# Fitting a minibinder to a DUF4369 protein

The binder covers a largely helical surface of a DUF4369 domain-containing protein from Flavobacteriales, bordered by strands and loops and mixing hydrophobic with charged side chains. Every structure here is computed, and every binding outcome is inferred from those models rather than measured.

Target sequence: MKLYYILFLLFIIGCVDESQKSTINLDVKGLKKGTLVLKKLSDSSFVKLDSFIVNSGDKINFSLLLDQPEMLFIDLKLNEGSDIKTLNFFAEKSKMDIVTNLENFGYELVVKGSKNDSIYRNYISLNKKFNDQKLDLFKRSFEKSKSNDLDSLKIIEDLVVNINKRQFLHNANFAVRNSEFELSPYIAVTDLYESKKILDTVYKSLSARIKNSKYAKQLKSIID

Starting binder, with 64 residues and three helices: DIIKSFLRSFPNPNKTGDPDVRALRLAKFRQEVKELVRRAKGGGDRPIVLFLRIVMEEVEELEE

A model of the two together, with the target as the first chain:
Amino acid sequence: MKLYYILFLLFIIGCVDESQKSTINLDVKGLKKGTLVLKKLSDSSFVKLDSFIVNSGDKINFSLLLDQPEMLFIDLKLNEGSDIKTLNFFAEKSKMDIVTNLENFGYELVVKGSKNDSIYRNYISLNKKFNDQKLDLFKRSFEKSKSNDLDSLKIIEDLVVNINKRQFLHNANFAVRNSEFELSPYIAVTDLYESKKILDTVYKSLSARIKNSKYAKQLKSIID
Amino acid sequence: DIIKSFLRSFPNPNKTGDPDVRALRLAKFRQEVKELVRRAKGGGDRPIVLFLRIVMEEVEELEE
């Protein structure tokens, strides 16, 4: 009798899940001195999770308990400036390695150790193509406005509307195709909210695990 | 109208009554507009940069 209890206790002890602990190694090329703050959105405001004071040559790391994959933010404040630079990334319960540089903090970014972030970076890259086309059209509209070329301004507006429609459809399909990941309801909440039919479609596509996630609960809340 | 159409594809924090969703969209909107400002400055498009900074300042006032 007591021997079975000992074997059972050893089995239970061996089930402790260290994978809930997440670590982040950050390399910011060109950074000599500054303060880094890791934070998350909770209850409509940012909550500080960790901080790191950087001196030249320091290896930057953060350690946290992550309940589920979610978007996290890192602020950088330089000692001699008032501006705060921010990067965001989709964190997972894992060891994550982030590489960026000071000049383009968070805009030139490589994240290893998060499947959600890998898929999200692809989503950003595809959306950048749409946004580049719209930015070029927006620049051209200033030129046509200076010459009072109203016909060209109308054409440019129609092109932007068409790009927006194609981009929305692309993003909707992307969210449905990735419904096994927490980034799917995140995309719906942030980018697809103009169509309640599309929000409902994304929600219904989610697996049971993802329906219990933070962003899926937010998605359900805005549908209801 | 071109400006309105251009901004339509960015998250709008004002199109929700849920404060958690508003904060999420605001954070994403700030990052996306800052990226456009960064890219526009590299192209020498000062009127666009000034416009985008004004948009960013109004959004930051909402975050207050």

Mutated residues belong to the binder, and the partners they contact belong to the target.

## N12L+R39E

Loop residue Asn12 makes a backbone hydrogen bond with Tyr193. Arg39, in helix 2, pairs with Asp132 but lies near positive Lys128. What do a leucine and a charge reversal do?

The modelled interface improves, and this design becomes the current lead. Glu39 pairs with Lys128 and touches Leu135, though it sits against like-charged Asp132; Leu12 only grazes Tyr193. The new pairing may help, but neither mutation is tested alone.

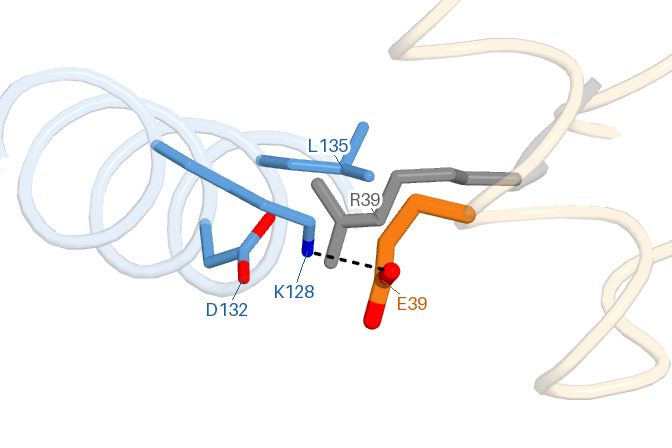
R39E beside target Lys128, Asp132 and Leu135, with the old side chain gray, the new one orange and target residues blue. Only one of the repeated predictions is pictured each time, with dashes for its possible hydrogen bonds; the text counts only contacts that most of the models share.

## I2Y+D45Y

Ile2, in helix 1, rests against Phe138 and Phe142, while loop residue Asp45 forms a salt bridge with Lys139. Do tyrosines suit these spots?

The variant is a poorer predicted binder. Tyr2 reaches Ser145 but leaves Phe138, and Tyr45 touches Lys139 without a charge to pair with it. Either loss could be responsible.

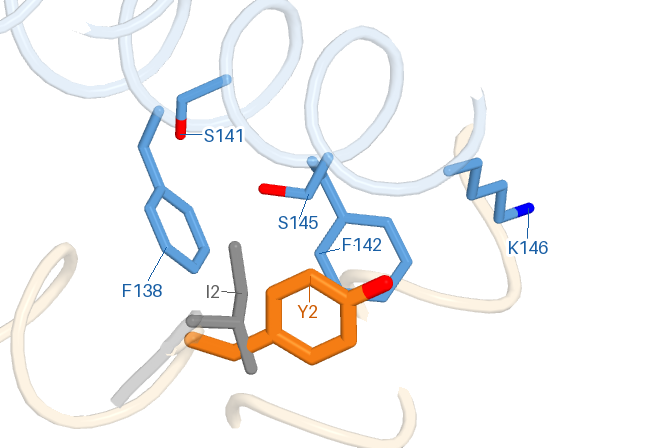
I2Y near target Phe138, Phe142 and Ser145.

## S9R+N14K

Ser9, in helix 1, makes a backbone hydrogen bond with Lys134, as loop residue Asn14 does with Tyr193. How do long, positive side chains fare?

The pair is predicted to be neutral, and the lead stays. Arg9 adds contacts with Leu137, Phe138 and Val160, while Lys14 finds no lasting partner. Gain and loss may cancel.

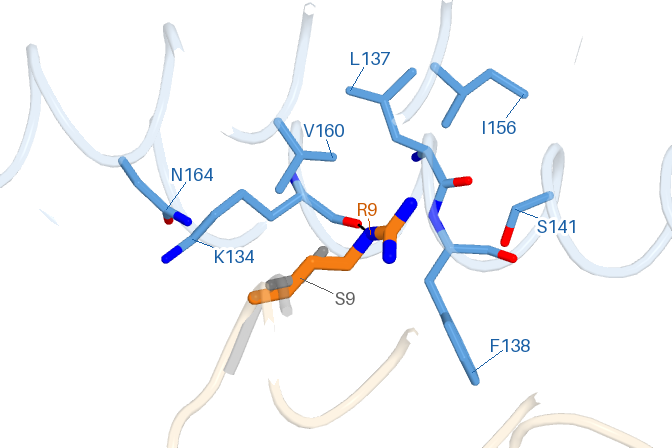
S9R among target Lys134, Leu137, Phe138 and Val160.

## D20Y+E35F

In helix 2, Asp20 hydrogen-bonds to the backbone of Asp43 and Ser44, close to Asp43's negative charge. Glu35 touches Tyr107 and pairs with Lys128. What happens when both acids become aromatic?

The design is predicted to bind better and becomes the current lead. Tyr20 spreads across Leu41, Ser42, Asp43 and Gln218 and hydrogen-bonds to Lys214; Phe35 lies against Tyr107 and Ile124. Less repulsion and more buried surface plausibly outweigh the lost salt bridge.

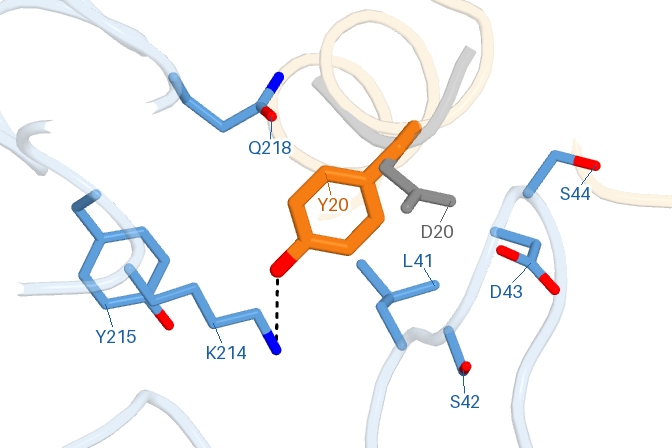
D20Y among target Leu41, Ser42, Asp43, Lys214 and Gln218.

## Q31E+A40I

In helix 2, Gln31 brushes Thr86, Asn88 and Gly106, and Ala40 just reaches Leu135. Is there anything to gain from an acid and a branched side chain?

The modelled interface deteriorates sharply. Glu31 meets Asn88 and Ile40 meets Leu135, but binder Glu32 loses its hydrogen bond to Asn131 and binder Asp45 loses packing with Lys139. Isoleucine's bulk may displace nearby contacts.

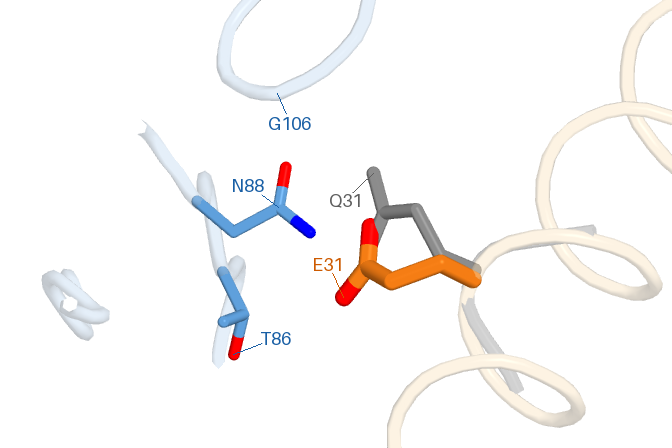
Q31E near target Thr86, Asn88 and Gly106.

## A23W+R38M

Ala23 nestles against Leu41 and Ser44. Further along helix 2, Arg38 hydrogen-bonds to Asn104, touches Tyr107 and pairs with Glu108. Can tryptophan and methionine take over?

The result is a far poorer predicted binder. Trp23 adds a hydrogen bond to the Ser44 backbone, but Met38 loses both polar links and binder Lys34 leaves Tyr107. The large ring may shift the helix.

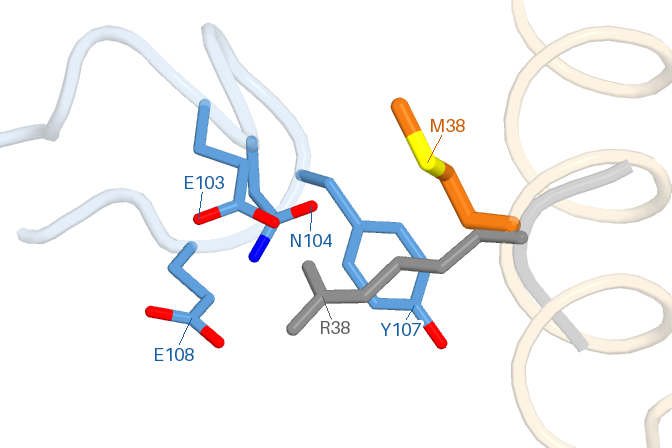
R38M beside target Asn104, Tyr107 and Glu108.

## E32A+L52R

Glu32, in helix 2, hydrogen-bonds to Asn131; Leu52, in helix 3, has no persistent partner. How much do these side chains matter?

Replacing them is predicted to be strongly deleterious. Neither new residue holds the target, and helix 1 rearranges its contacts. The lost hydrogen bond may count, or arginine may disturb the binder's own packing.

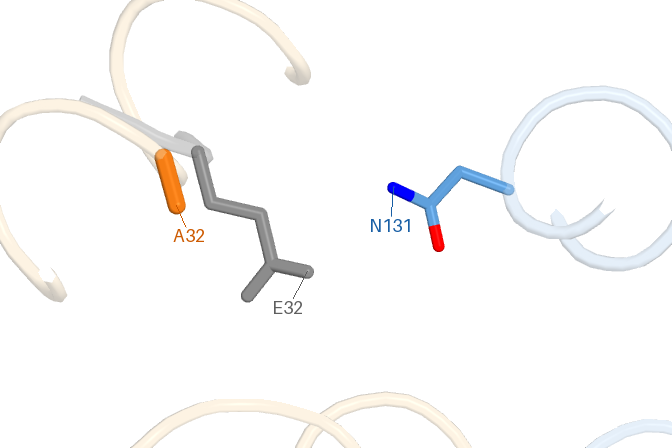
E32A beside target Asn131.

## Q31H+L36Q

Gln31 skims Thr86, Asn88 and Gly106, while Leu36, also in helix 2, leans on Leu135. What follows from histidine and glutamine here?

The variant is predicted to bind much worse. His31 engages Tyr107, but Gln36 hardly reaches Leu135, and binder Tyr20 leaves Asp43. A polar amide is probably a poor substitute in a leucine-to-leucine contact.

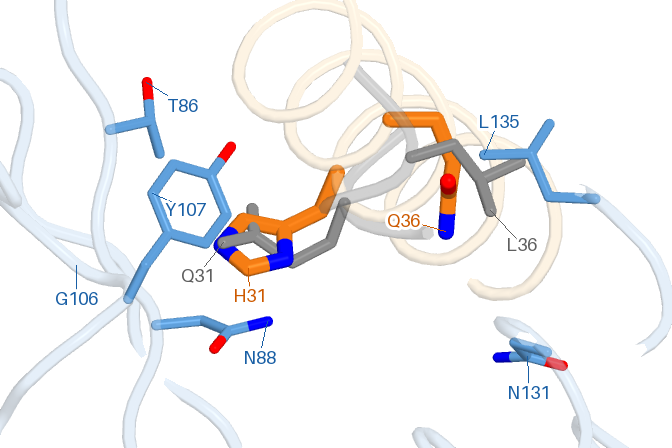
Q31H+L36Q near target Thr86, Asn88, Tyr107, Asn131 and Leu135.

## F6E+D18Y

Phe6, in helix 1, sits against Phe138, and loop residue Asp18 grazes Gln218. What if the ring and the acid effectively trade places?

This is predicted to destabilize the complex greatly. Glu6 hydrogen-bonds to Ser141 and Tyr18 touches Ser221, but binder Ile2 and Ser5 both leave Phe138. A charge beside that hydrophobic ring is the likely problem.

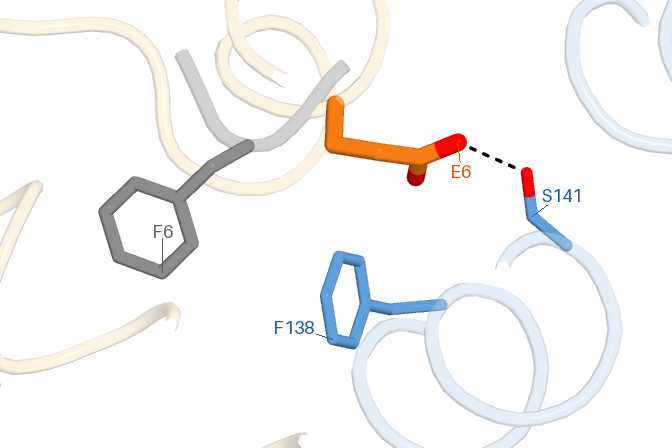
F6E beside target Phe138 and Ser141.

## K34R+E39Q

Lys34, in helix 2, lies along Tyr107 and makes a backbone hydrogen bond with it. Glu39 pairs with Lys128 near Asp132. Do close chemical relatives behave differently?

Predicted binding is essentially unchanged, so the lead stays. Arg34 keeps Tyr107 and adds a hydrogen bond to Thr86; Gln39 hydrogen-bonds to Lys128 without repelling Asp132. Position 39 apparently need not be charged.

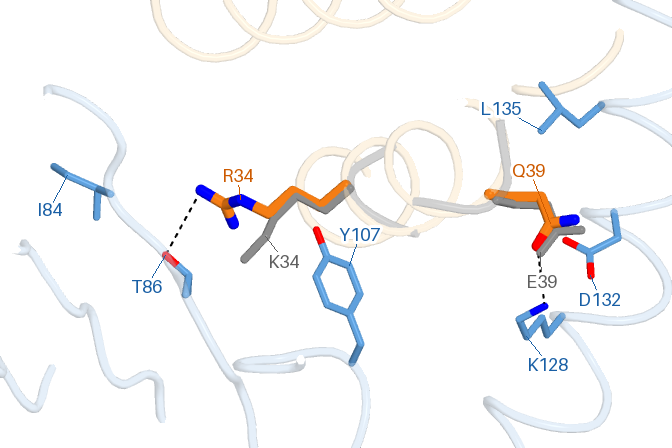
K34R+E39Q with target Thr86, Tyr107, Lys128, Asp132 and Leu135.

## K34W+I48F

Lys34 holds Tyr107, while Ile48, in helix 3, fits against Phe138, Lys139 and Phe142. How do aromatic rings compare?

The modelled interface deteriorates badly. Trp34 trades Tyr107 for a hydrogen bond to the Phe105 backbone, and Phe48 trades Phe142 for Leu135. Either ring may be the wrong shape for its site.

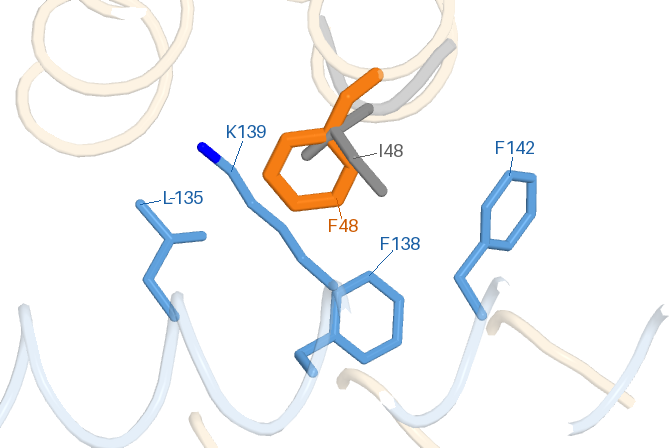
I48F among target Leu135, Phe138, Lys139 and Phe142.

## I2F+R38H

Ile2 spans Phe138 and Phe142, and Arg38 links Asn104, Tyr107 and Glu108. Can phenylalanine and histidine fill these roles?

The design is predicted to bind worse. Phe2 keeps only Phe142, and His38 only Tyr107. Both aromatics tried at position 2 lose Phe138, suggesting that isoleucine fits better.

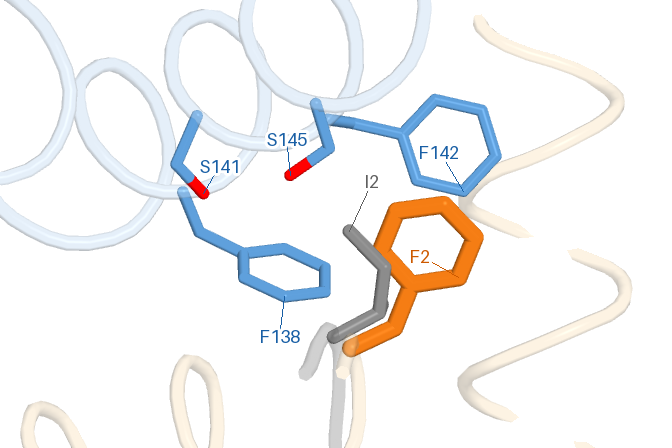
I2F near target Phe138 and Phe142.

## Q31E+R38M

Gln31 lightly contacts Thr86, Asn88 and Gly106; Arg38 engages Asn104, Tyr107 and Glu108. Both mutations have appeared with other partners, so what do they do together?

They are predicted to be neutral, leaving the lead in place. Glu31 touches Asn88 and hydrogen-bonds to Tyr120, while Met38 rests against Asn104 and Tyr107. This points to A40I and A23W in the earlier steps, although the present pair could compensate for each other.

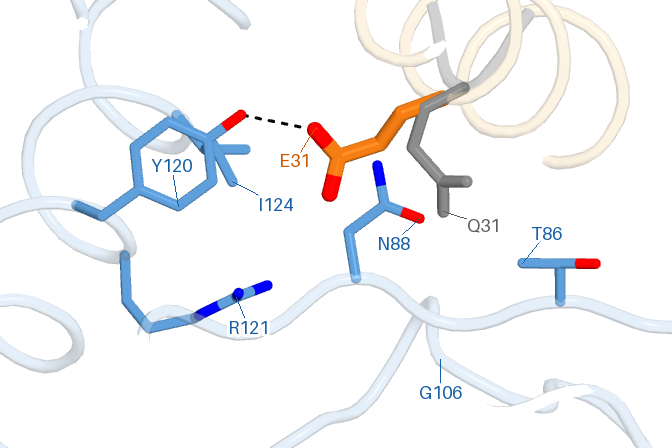
Q31E near target Thr86, Asn88 and Tyr120.

## R30Y+A40S

In helix 2, Arg30 grazes Thr86 and Ala40 grazes Leu135. What do hydroxyl-bearing replacements bring?

They are predicted to destabilize the complex. Tyr30 has no lasting partner, and Ser40 only brushes Leu135 and Lys139. The contacts do not explain the decline.

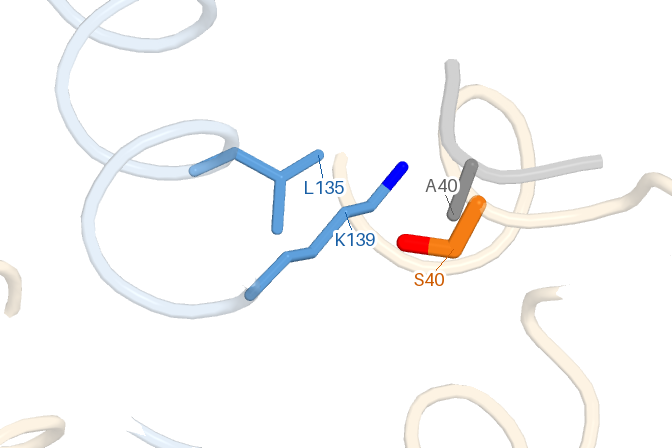
A40S near target Leu135 and Lys139.

## P13Q+K34S

Loop residue Pro13 just reaches Tyr193, while Lys34 runs along Tyr107. What comes of a more flexible loop residue and a shorter side chain?

The variant is a much poorer predicted binder. Gln13 still only skims Tyr193; Ser34 keeps the backbone hydrogen bond but loses the packing against Tyr107. Helix 1 contacts also shift, perhaps because proline braced the loop.

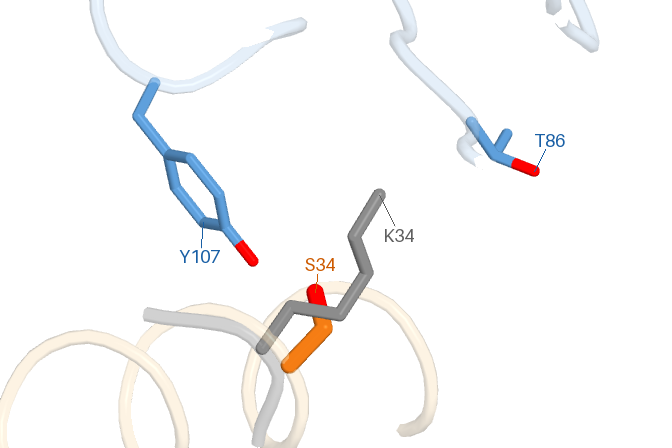
K34S beside target Thr86 and Tyr107.

## What this target wants

The best design carries N12L+R39E+D20Y+E35F and is a far better predicted binder than the start, with a confidently modelled interface.

Its sequence: DIIKSFLRSFPLPNKTGDPYVRALRLAKFRQEVKFLVREAKGGGDRPIVLFLRIVMEEVEELEE

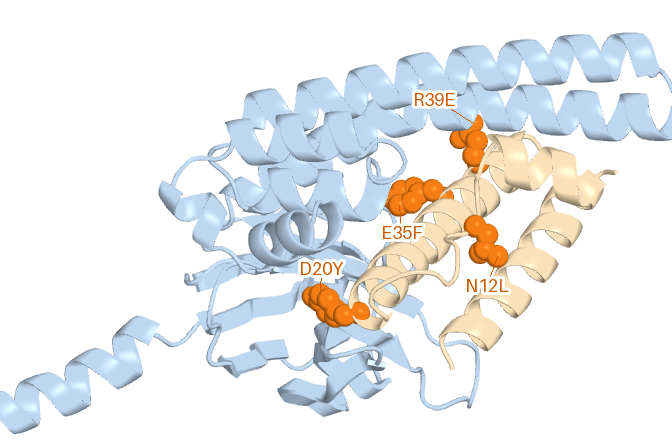
The final complex, with the target pale blue, the binder pale orange and side chains that differ from the start as orange spheres.

The predictions favor hydrophobic cover for target Phe138, Phe142 and Leu135, supplied by binder Ile2, Phe6, Leu36 and Ile48. They also favor aromatics at binder positions 20 and 35, against target Leu41 and Lys214 and against target Tyr107 and Ile124, respectively.

Binder position 34 appears to need a long lysine or arginine along target Tyr107, and position 39 a glutamate or glutamine facing target Lys128. Binder Glu32 and Asp45 seem worth keeping for target Asn131 and Lys139, as do Pro13 and Leu52 within the binder.

The models argue against bulk at binder positions 23 and 40, aromatics at 2 and 48, and polar residues at 6, 36 and 52. Because every step pairs two mutations, each of these preferences remains an inference.